# Designing an antibody Fv against a Lactococcus DUF3892 domain-containing protein

Target, a DUF3892 domain-containing protein from an unclassified Lactococcus: MAYQITGIHVSTDTLTHKEIITKVQLSDGTTESVEQVIRYLDSNYDYFYATKNGKQERLQAIHDSILETHLQTKNCNKQQDSMFELPRF

Starting Fv (heavy chain H: and light chain L:, each numbered sequentially): VH: QVQLQQSGAELVRPGTSVKVSCKASGYSFTKKTVEWIKQRPGQGLEWIGVIYPSYDKVNYNEKFRVKATLTADKSSSTAYMQLSSLTSDDSAVYFCARFPYDYWGQGTLVTVSA VL: DIVMTQAAPSVPVTPGESVSISCRSSKSFPPSEVRHTLFWFLQRPGQSPQVLIYRLSERASGVPDRFSGSGSGTAFTLRISRVEAEDVGVYYCMQDLTDISTFGSGTRLEIK

The two are predicted to dock like this:
């Protein structure tokens, strides 16, 4: 089953001054913490979102980073992940 | 084939420590959490805590934060739970499981003999 | 601390009948937050627990459609239609809040 993300909740990392995603909102109006999304991604559940151009992008959990575990768009080859363009709540 | 194989039963004395192992096979160990659950004889289930093996993060039920220590060895795909300062209240079956609880270990009986 | 209460310690049932098992949480959550936290488990005699329902109402792989979960606020229900002999055991609810998980006290399903 694949879950559609329609919004993000962000905060600013005090060390790096970069935005980090802390929660997501799903198309059914429910919210999940990033940690909860990661637990489900690691159990072979899929999350996706629609870009401004209508393309669907899938998520992955990044565990092998020197940074903290986080969410990232699959096959992201841009400096900035388009997931951050989702509506904020 | 996913399997969580736990170490064998332990008979121990009060005031000592015991270490229970949970060896994972059939999946990528670092891609799943390991959850630990206590069940006293004839009693219900109590969640002890969770370990994220890829980065050694642990969350504990506050009731067990001093009692239990969760670790993982990625090279052997094995999670461990150490119980310290054992009392008779610690006599129970201890389970490991992976999120979302689709596979459980067989349980490890720990008996603390007064 | 969240307490999950299953008020009935046991429920008798005749095979072929339907039964409901109730679970209540000590804290109410907005509907947007609670749906993804609730699990139901079955522990058959002498066995490890097995997951039946997660995310409030989603059946685990291999679980028949005669098992269904529902609820909101503080009240949650597992319904078992057309109970079979292999359904005997202890049923637990659990609320997974990511940083802590709390099991209910358990409800034993017994064949009368």
């Amino acid at each position: 089953m694949a879950y559609q993300i329609t919004g993000i909740h962000v905060s600013t990392d005090t060390l790096t001054h970069k935005e980090i995603i802390t929660k997501v909102q799903l198309s059914d109006g429910t919210t999940e913490s990033v940690e909860q999304v990661i637990r489900y991604l690691d159990s072979n559940y899929d999350y996706f979102y629609a870009t401004k151009n209508g393309k669907q992008e899938r998520l992955q959990a990044i565990h092998d980073s020197i940074l903290e575990t986080h969410l990232q768009t699959k096959n992201c080859n841009k400096q900035q992940d388009s997931m951050f363009e989702l509506p904020r709540f | 084939q996913v399997q969580l194989q736990q170490s064998g039963a332990e008979l121990v004395r009060p005031g000592t420590s015991v270490k229970v192992s949970c060896k994972a096979s059939g999946y990528s160990f670092t891609k799943k959490t390991v959850e630990w659950i206590k069940q006293r004889p004839g009693q219900g289930l109590e969640w002890i805590g969770v370990i994220y093996p890829s980065y050694d993060k642990v969350n504990y039920n506050e009731k067990f934060r001093v009692k239990a220590t969760l670790t993982a060895d990625k090279s052997s795909s094995t999670a461990y739970m150490q119980l310290s300062s054992l009392t008779s209240d610690d006599s129970a079956v201890y389970f490991c499981a992976r999120f979302p609880y689709d596979y459980w270990g067989q349980g490890t009986l720990v008996t603390v003999s007064a | 601390d969240i307490v999950m209460t299953q008020a009935a310690p046991s429920v008798p049932v005749t095979p072929g009948e339907s039964v409901s098992i109730s679970c209540r949480s000590s804290k109410s959550f907005p509907p947007s937050e609670v749906r993804h936290t609730l699990f139901w488990f079955l522990q058959r005699p002498g066995q490890s627990p097995q997951v039946l329902i997660y995310r409030l109402s989603e059946r685990a792989s291999g679980v028949p459609d005669r098992f269904s979960g529902s609820g909101s606020g503080t009240a949650f229900t597992l319904r078992i239609s057309r109970v079979e002999a292999e359904d005997v055991g202890v049923y637990y609810c659990m609320q997974d809040l990511t940083d802590i998980s709390t099991f209910g006290s358990g409800t034993r399903l017994e064949i009368k």

All structures and binding outcomes here are computational predictions, and none comes from an experiment.

## The heavy-chain loops

What happens when the starting design takes H:K32H + H:K57N?

Result: A large predicted loss. In the starting design, H:K32 in CDR-H1 rests against target S43, while H:K57 in CDR-H2 has no lasting contact. The variant has no reliable modelled pose, so the loss cannot be traced to either mutation.

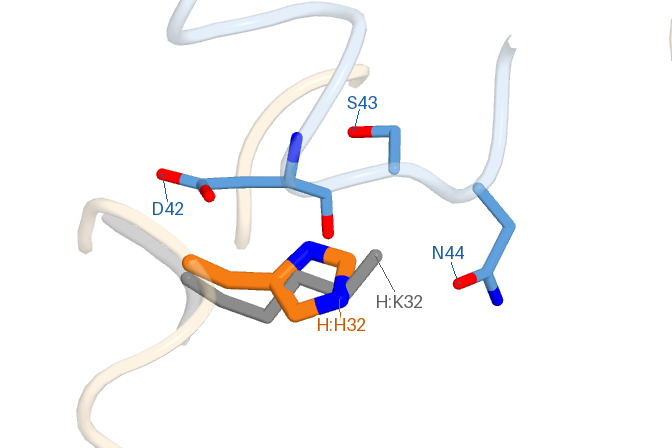
H:K32H is overlaid on the earlier pose near target D42, S43 and N44, with the old side chain gray, the new one orange and target residues blue. These views use one predicted model apiece and draw its polar contacts as dashes; a bond that most other predictions lack is treated as absent in the text.

How does the starting design respond to H:S54L + H:F99W?

Result: It is predicted to bind much worse. H:S54 in CDR-H2 has no regular partner, but H:F99 in CDR-H3 lies against target R39 and Y40 and hydrogen bonds to S43 through its backbone. Tryptophan may be too bulky there, though no dependable pose emerges to show it.

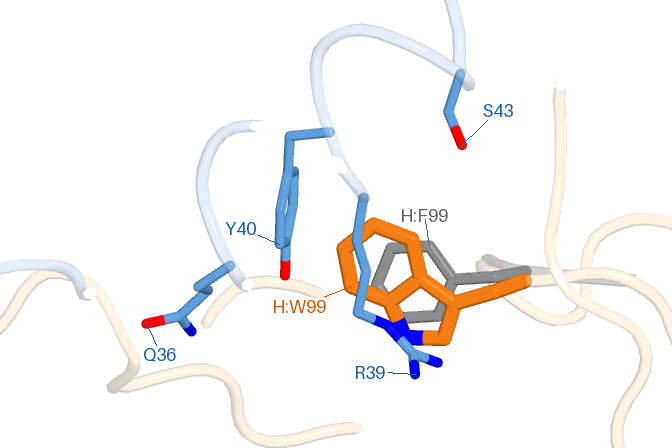
H:F99W is overlaid on the earlier pose beside target Q36, R39, Y40 and S43.

What does H:Y55W + H:F99D do?

Result: Predicted binding is greatly reduced. The mutations enlarge the CDR-H2 ring that touches target H63 and replace the H:F99 ring with a short acid. Aspartate might seem a partner for target R39, but it offers little packing surface. The variant's placement is uncertain.

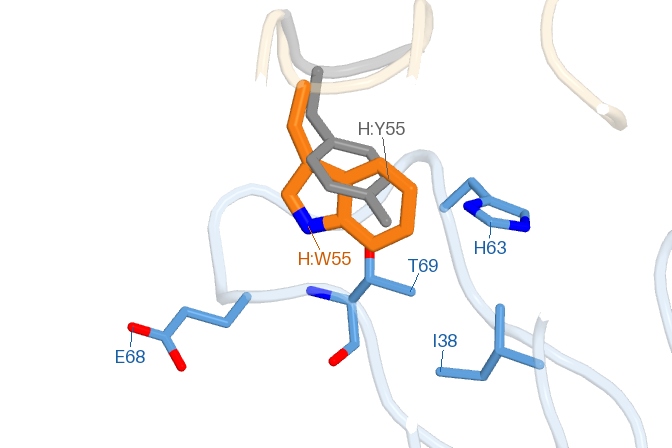
H:Y55W is overlaid on the earlier pose near target I38, H63, E68 and T69.

How does H:K32L + H:V50Y compare with the starting design?

Result: It is expected to be a weaker binder. Leucine removes the charge beside target S43, and tyrosine adds bulk in CDR-H2 where H:V50 only grazes target R39. Either could matter, and the pose is too uncertain to tell.

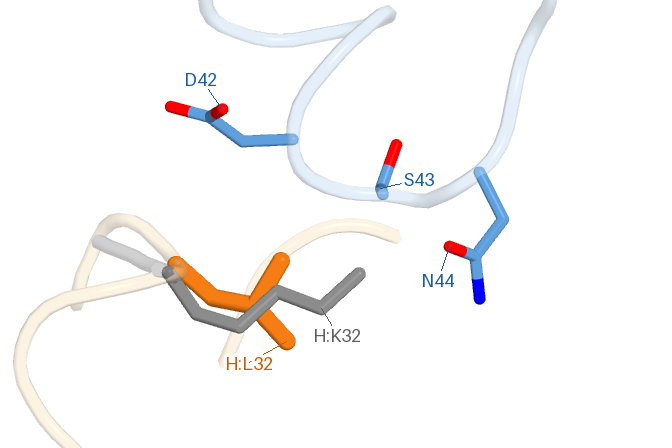
H:K32L is shown with target D42, S43 and N44.

What is the effect of H:F99R alone?

Result: A large predicted loss, with no reliable pose. This single mutation shows that the position matters. Arginine gives up the ring that lies against target R39 and Y40, and its charge probably sits poorly beside the positive R39.

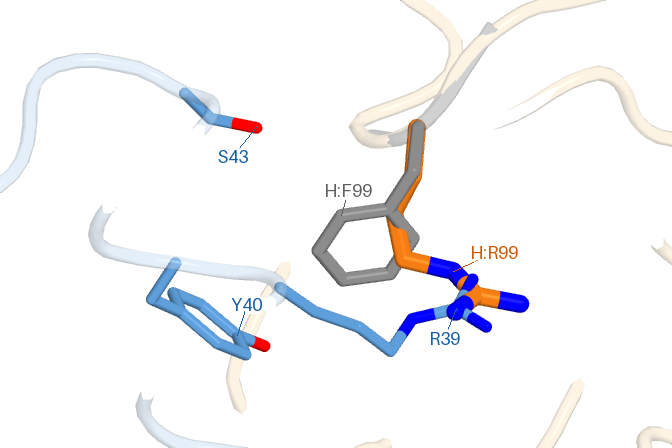
H:F99R is overlaid on the earlier pose beside target R39, Y40 and S43.

Where does H:K32Q + H:F99Y lead?

Result: The variant is predicted to bind far more weakly and has no settled pose. Glutamine removes the charge near target S43, while tyrosine adds just a hydroxyl to the H:F99 ring. That site may be a close fit for phenylalanine, but the two effects cannot be separated.

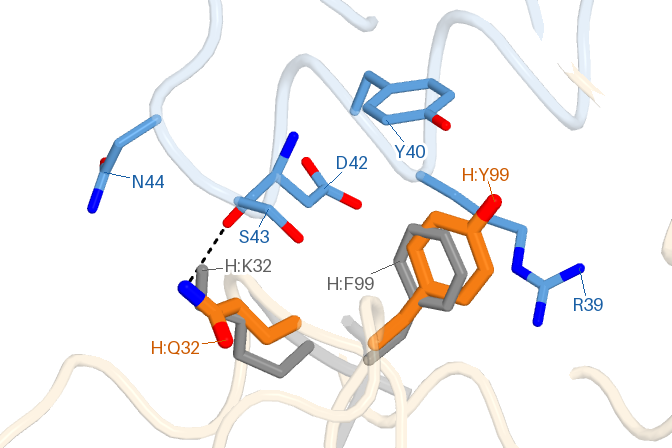
H:F99Y and H:K32Q are shown with target R39, Y40, D42, S43 and N44.

And what of H:F99W + L:R35Q?

Result: Predicted binding is sharply reduced. Besides enlarging the CDR-H3 ring, the pair removes the CDR-L1 arginine that forms a salt bridge with target D28 and leans on T30. No trustworthy pose is available, but tryptophan is common to two large losses, which casts suspicion on it. The starting design remains the best design so far.

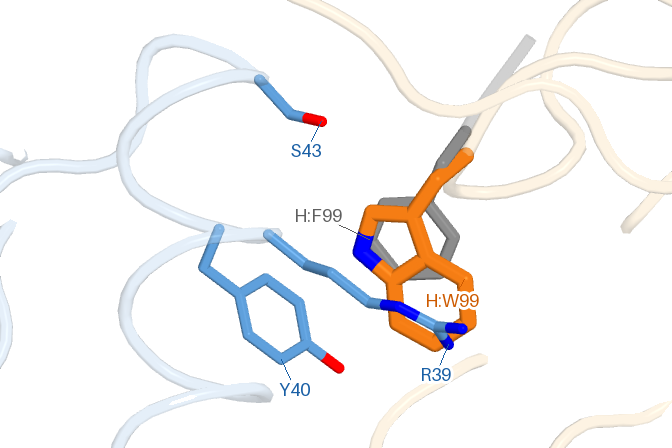
H:F99W is shown with target R39, Y40 and S43.

## CDR-H1, CDR-H2 and the light-chain loops

What follows from H:K31R + L:F29L?

Result: A predicted gain, and both mutations are carried forward. In CDR-H1, H:K31 only brushes target D42, whereas H:R31 forms a salt bridge with it and both packs against and hydrogen bonds to target H63. Arginine's broad charged tip plausibly bridges the two. L:29 in CDR-L1 has no lasting contact with either side chain, though an indirect effect is possible.

The pose also shifts. H:T33 engages target R39 and H:Y52 meets target E35, while CDR-L1 loses contacts with target T30, T31 and E32.

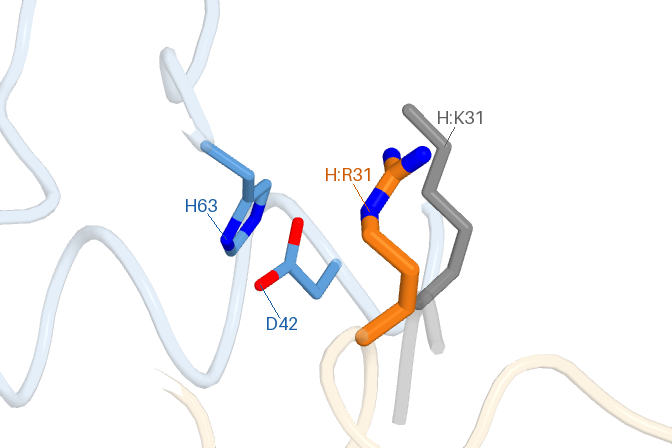
H:K31R is shown with target D42 and H63.

How does the new best design so far fare with L:H36M + L:T98E?

Result: It is predicted to bind better, and both mutations stay. In CDR-L1, L:H36 sits against target Y3, Y40 and Y45 and hydrogen bonds to E32, Y45 and Y47, whereas methionine only skims Y3 in this model. In CDR-L3, L:98 trades a faint contact with target Q36 for faint ones with T30 and T31.

These contacts do not explain the gain. New packing nearby may contribute, with L:V34 on target D28 and L:R35 on target Y3 and L26, although some hydrogen bonds elsewhere are lost.

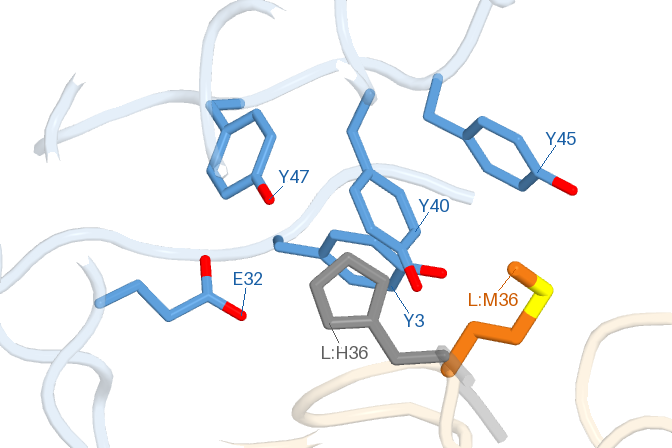
L:H36M is shown with target Y3, E32, Y40, Y45 and Y47.

What does H:Y52F + L:R35G do to that design?

Result: Predicted binding is reduced, so neither mutation is kept. H:52 in CDR-H2 packs against target E35 and R39 with either ring. L:R35, however, lies along target Y3, L26, E32 and Y40, with a salt bridge to E32 and a hydrogen bond to Y40. Glycine offers only a backbone hydrogen bond to Y3. Losing the long side chain is the likelier cause, despite new CDR-L1 contacts with target D28 and T30.

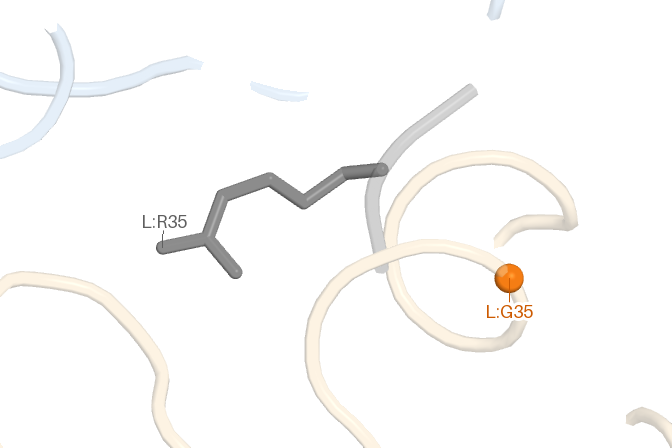
L:R35G is shown with the old binder overlaid on the new pose, and no target residue is near enough to be drawn.

What is the outcome of H:Y52F + H:Y55F + L:E33S + L:T37G?

Result: This variant is expected to be a stronger binder and becomes the best design so far. H:F52 preserves its packing, and H:F55 adds target I38 to the E35 and T69 contacts of tyrosine. A less polar ring may suit that isoleucine.

In CDR-L1, L:S33 lightly touches target D28 and T30, where dropping a negative charge could help, and L:G37 just reaches target Y40. H:S54 loses its hydrogen bond to target T69. No single mutation can be credited.

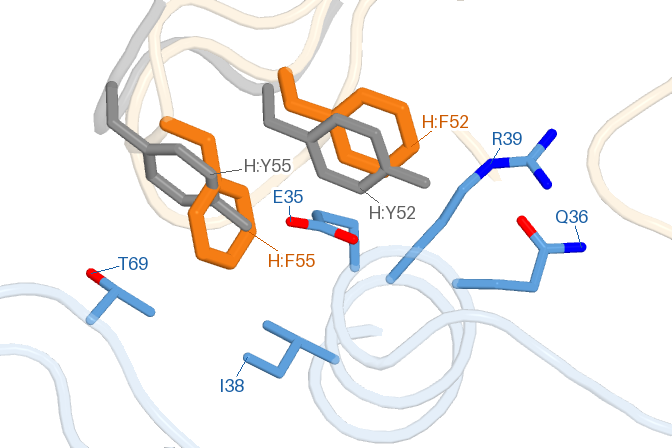
H:Y55F and H:Y52F are shown with target E35, Q36, I38, R39 and T69.

What comes of H:F52Y + L:S32G?

Result: Predicted binding is essentially unchanged, and the variant is not adopted. H:52 again packs against target E35 and R39, suggesting that its hydroxyl matters little. In CDR-L1, L:G32 loses serine's side-chain hydrogen bond to target D28 but keeps the backbone one. New D28 contacts from L:P30 and L:S33 may compensate.

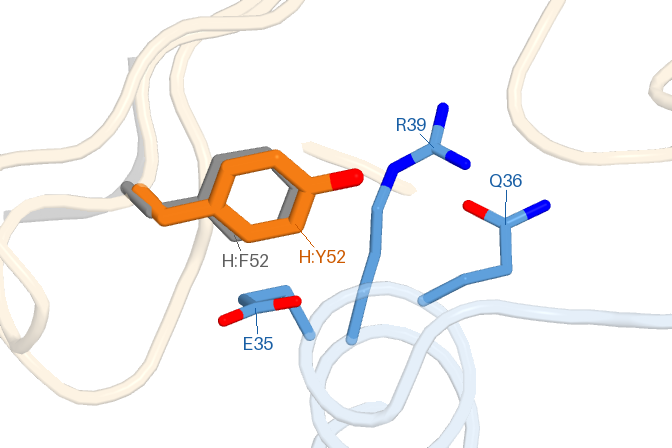
H:F52Y is shown with target E35, Q36 and R39.

## Around CDR-H3, CDR-L2 and CDR-L3

How does H:F99I + L:D99Y compare with the best design so far?

Result: It is predicted to bind far worse. H:I99 keeps the contact with target R39 but loses those with Y40 and S43, so a branched hydrophobic side chain seems a poor substitute for the flat ring. In CDR-L3, L:D99 hydrogen bonds to target S33 and rests against Q36, while tyrosine makes only glancing contacts. Both mutations may contribute.

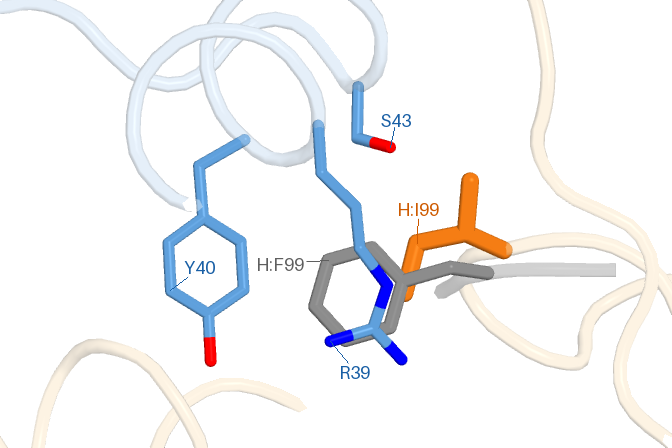
H:F99I is shown with target R39, Y40 and S43.

What happens with H:K57N + L:R55W?

Result: A large predicted loss. H:K57 by now forms a salt bridge with target E35, which asparagine reduces to a hydrogen bond. In CDR-L2, tryptophan packs against target Y40 and Y45 and hydrogen bonds to Y45, but gives up arginine's bond to the N44 backbone. H:F99 also loses its bond to target S43, and L:D96 loses contacts with Q36 and Y40. The lost charge pair or crowding by tryptophan could be responsible.

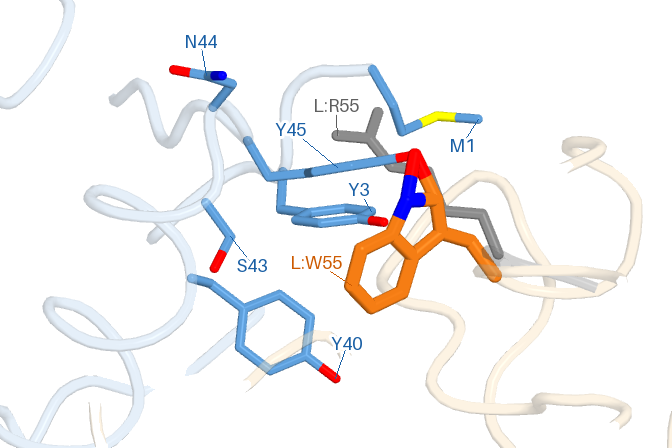
L:R55W is shown with target M1, Y3, Y40, S43, N44 and Y45.

What does L:L97G do on its own?

Result: Predicted binding is improved, and the mutation is kept. This CDR-L3 position is marginal both before and after: leucine grazes target T30, and glycine grazes Q36 and R39. Elsewhere, H:F99 gains target Y45, L:M36 gains L26 and L:S32 bonds to T30, while L:D96 and L:D99 lose some contacts. Glycine probably gives the loop room or flexibility that lets other residues settle.

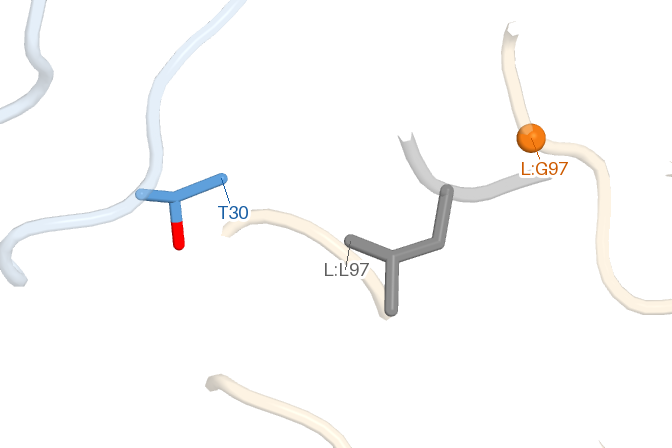
L:L97G is shown with target T30.

How does that design respond to H:K32R + L:R35Q?

Result: Predicted binding stays about the same, so the pair is not carried forward. H:R32 retains lysine's hydrogen bond to the target D42 backbone and adds some packing. L:Q35, like arginine in this design, touches target M1 and bonds to Y3 through its backbone. The charge at L:35 therefore appears dispensable in this setting.

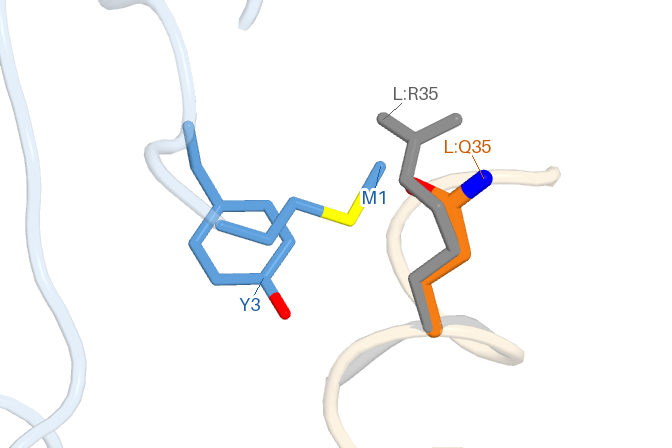
L:R35Q is shown with target M1 and Y3.

## The whole interface

The best design overall is the L:L97G variant, which also carries H:K31R + H:Y52F + H:Y55F + L:F29L + L:E33S + L:H36M + L:T37G + L:T98E. It is predicted to bind far more tightly than the starting design, with a confidently modelled interface.

Its sequence: VH: QVQLQQSGAELVRPGTSVKVSCKASGYSFTRKTVEWIKQRPGQGLEWIGVIFPSFDKVNYNEKFRVKATLTADKSSSTAYMQLSSLTSDDSAVYFCARFPYDYWGQGTLVTVSA VL: DIVMTQAAPSVPVTPGESVSISCRSSKSLPPSSVRMGLFWFLQRPGQSPQVLIYRLSERASGVPDRFSGSGSGTAFTLRISRVEAEDVGVYYCMQDGEDISTFGSGTRLEIK

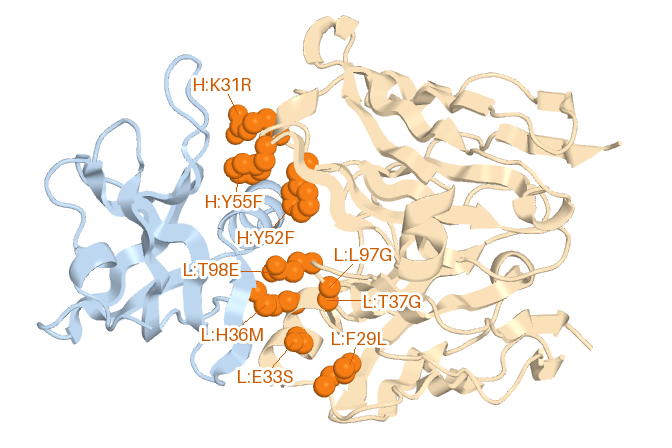
The whole final complex is shown with the target pale blue, the binder pale orange and the side chains that differ from the start as orange spheres.

The predictions favor a binder centred on the target helix that carries R39. That arginine takes salt bridges from the acidic H:E35 and L:D96, a hydrogen bond from H:T33 and packing from H:F52 and H:F99. Phenylalanine is favored at H:99, where it also covers target Y40, S43 and Y45.

On the heavy-chain side, the models favor aromatic rings at H:52 and H:55 against target E35, R39 and I38, and lysine at H:57 to pair with target E35. Arginine suits H:31 beside target H63, and lysine or arginine suits H:32 beside D42.

On the light-chain side, flexible, nonpolar L:M36 ends up among target Y3, L26, Y40, Y45 and Y47. L:R55 rests on Y45, polar L:S32 meets target D28 and T30, and L:E98 hydrogen bonds to target S33. Glycine is favored at L:97.

The predictions argue most firmly against replacing H:F99, since every variant that does so shows a large predicted loss. They also disfavor histidine, leucine or glutamine at H:32, asparagine at H:57, glycine at L:35, tryptophan at L:55 and tyrosine at L:99, though each of these appears only alongside another mutation.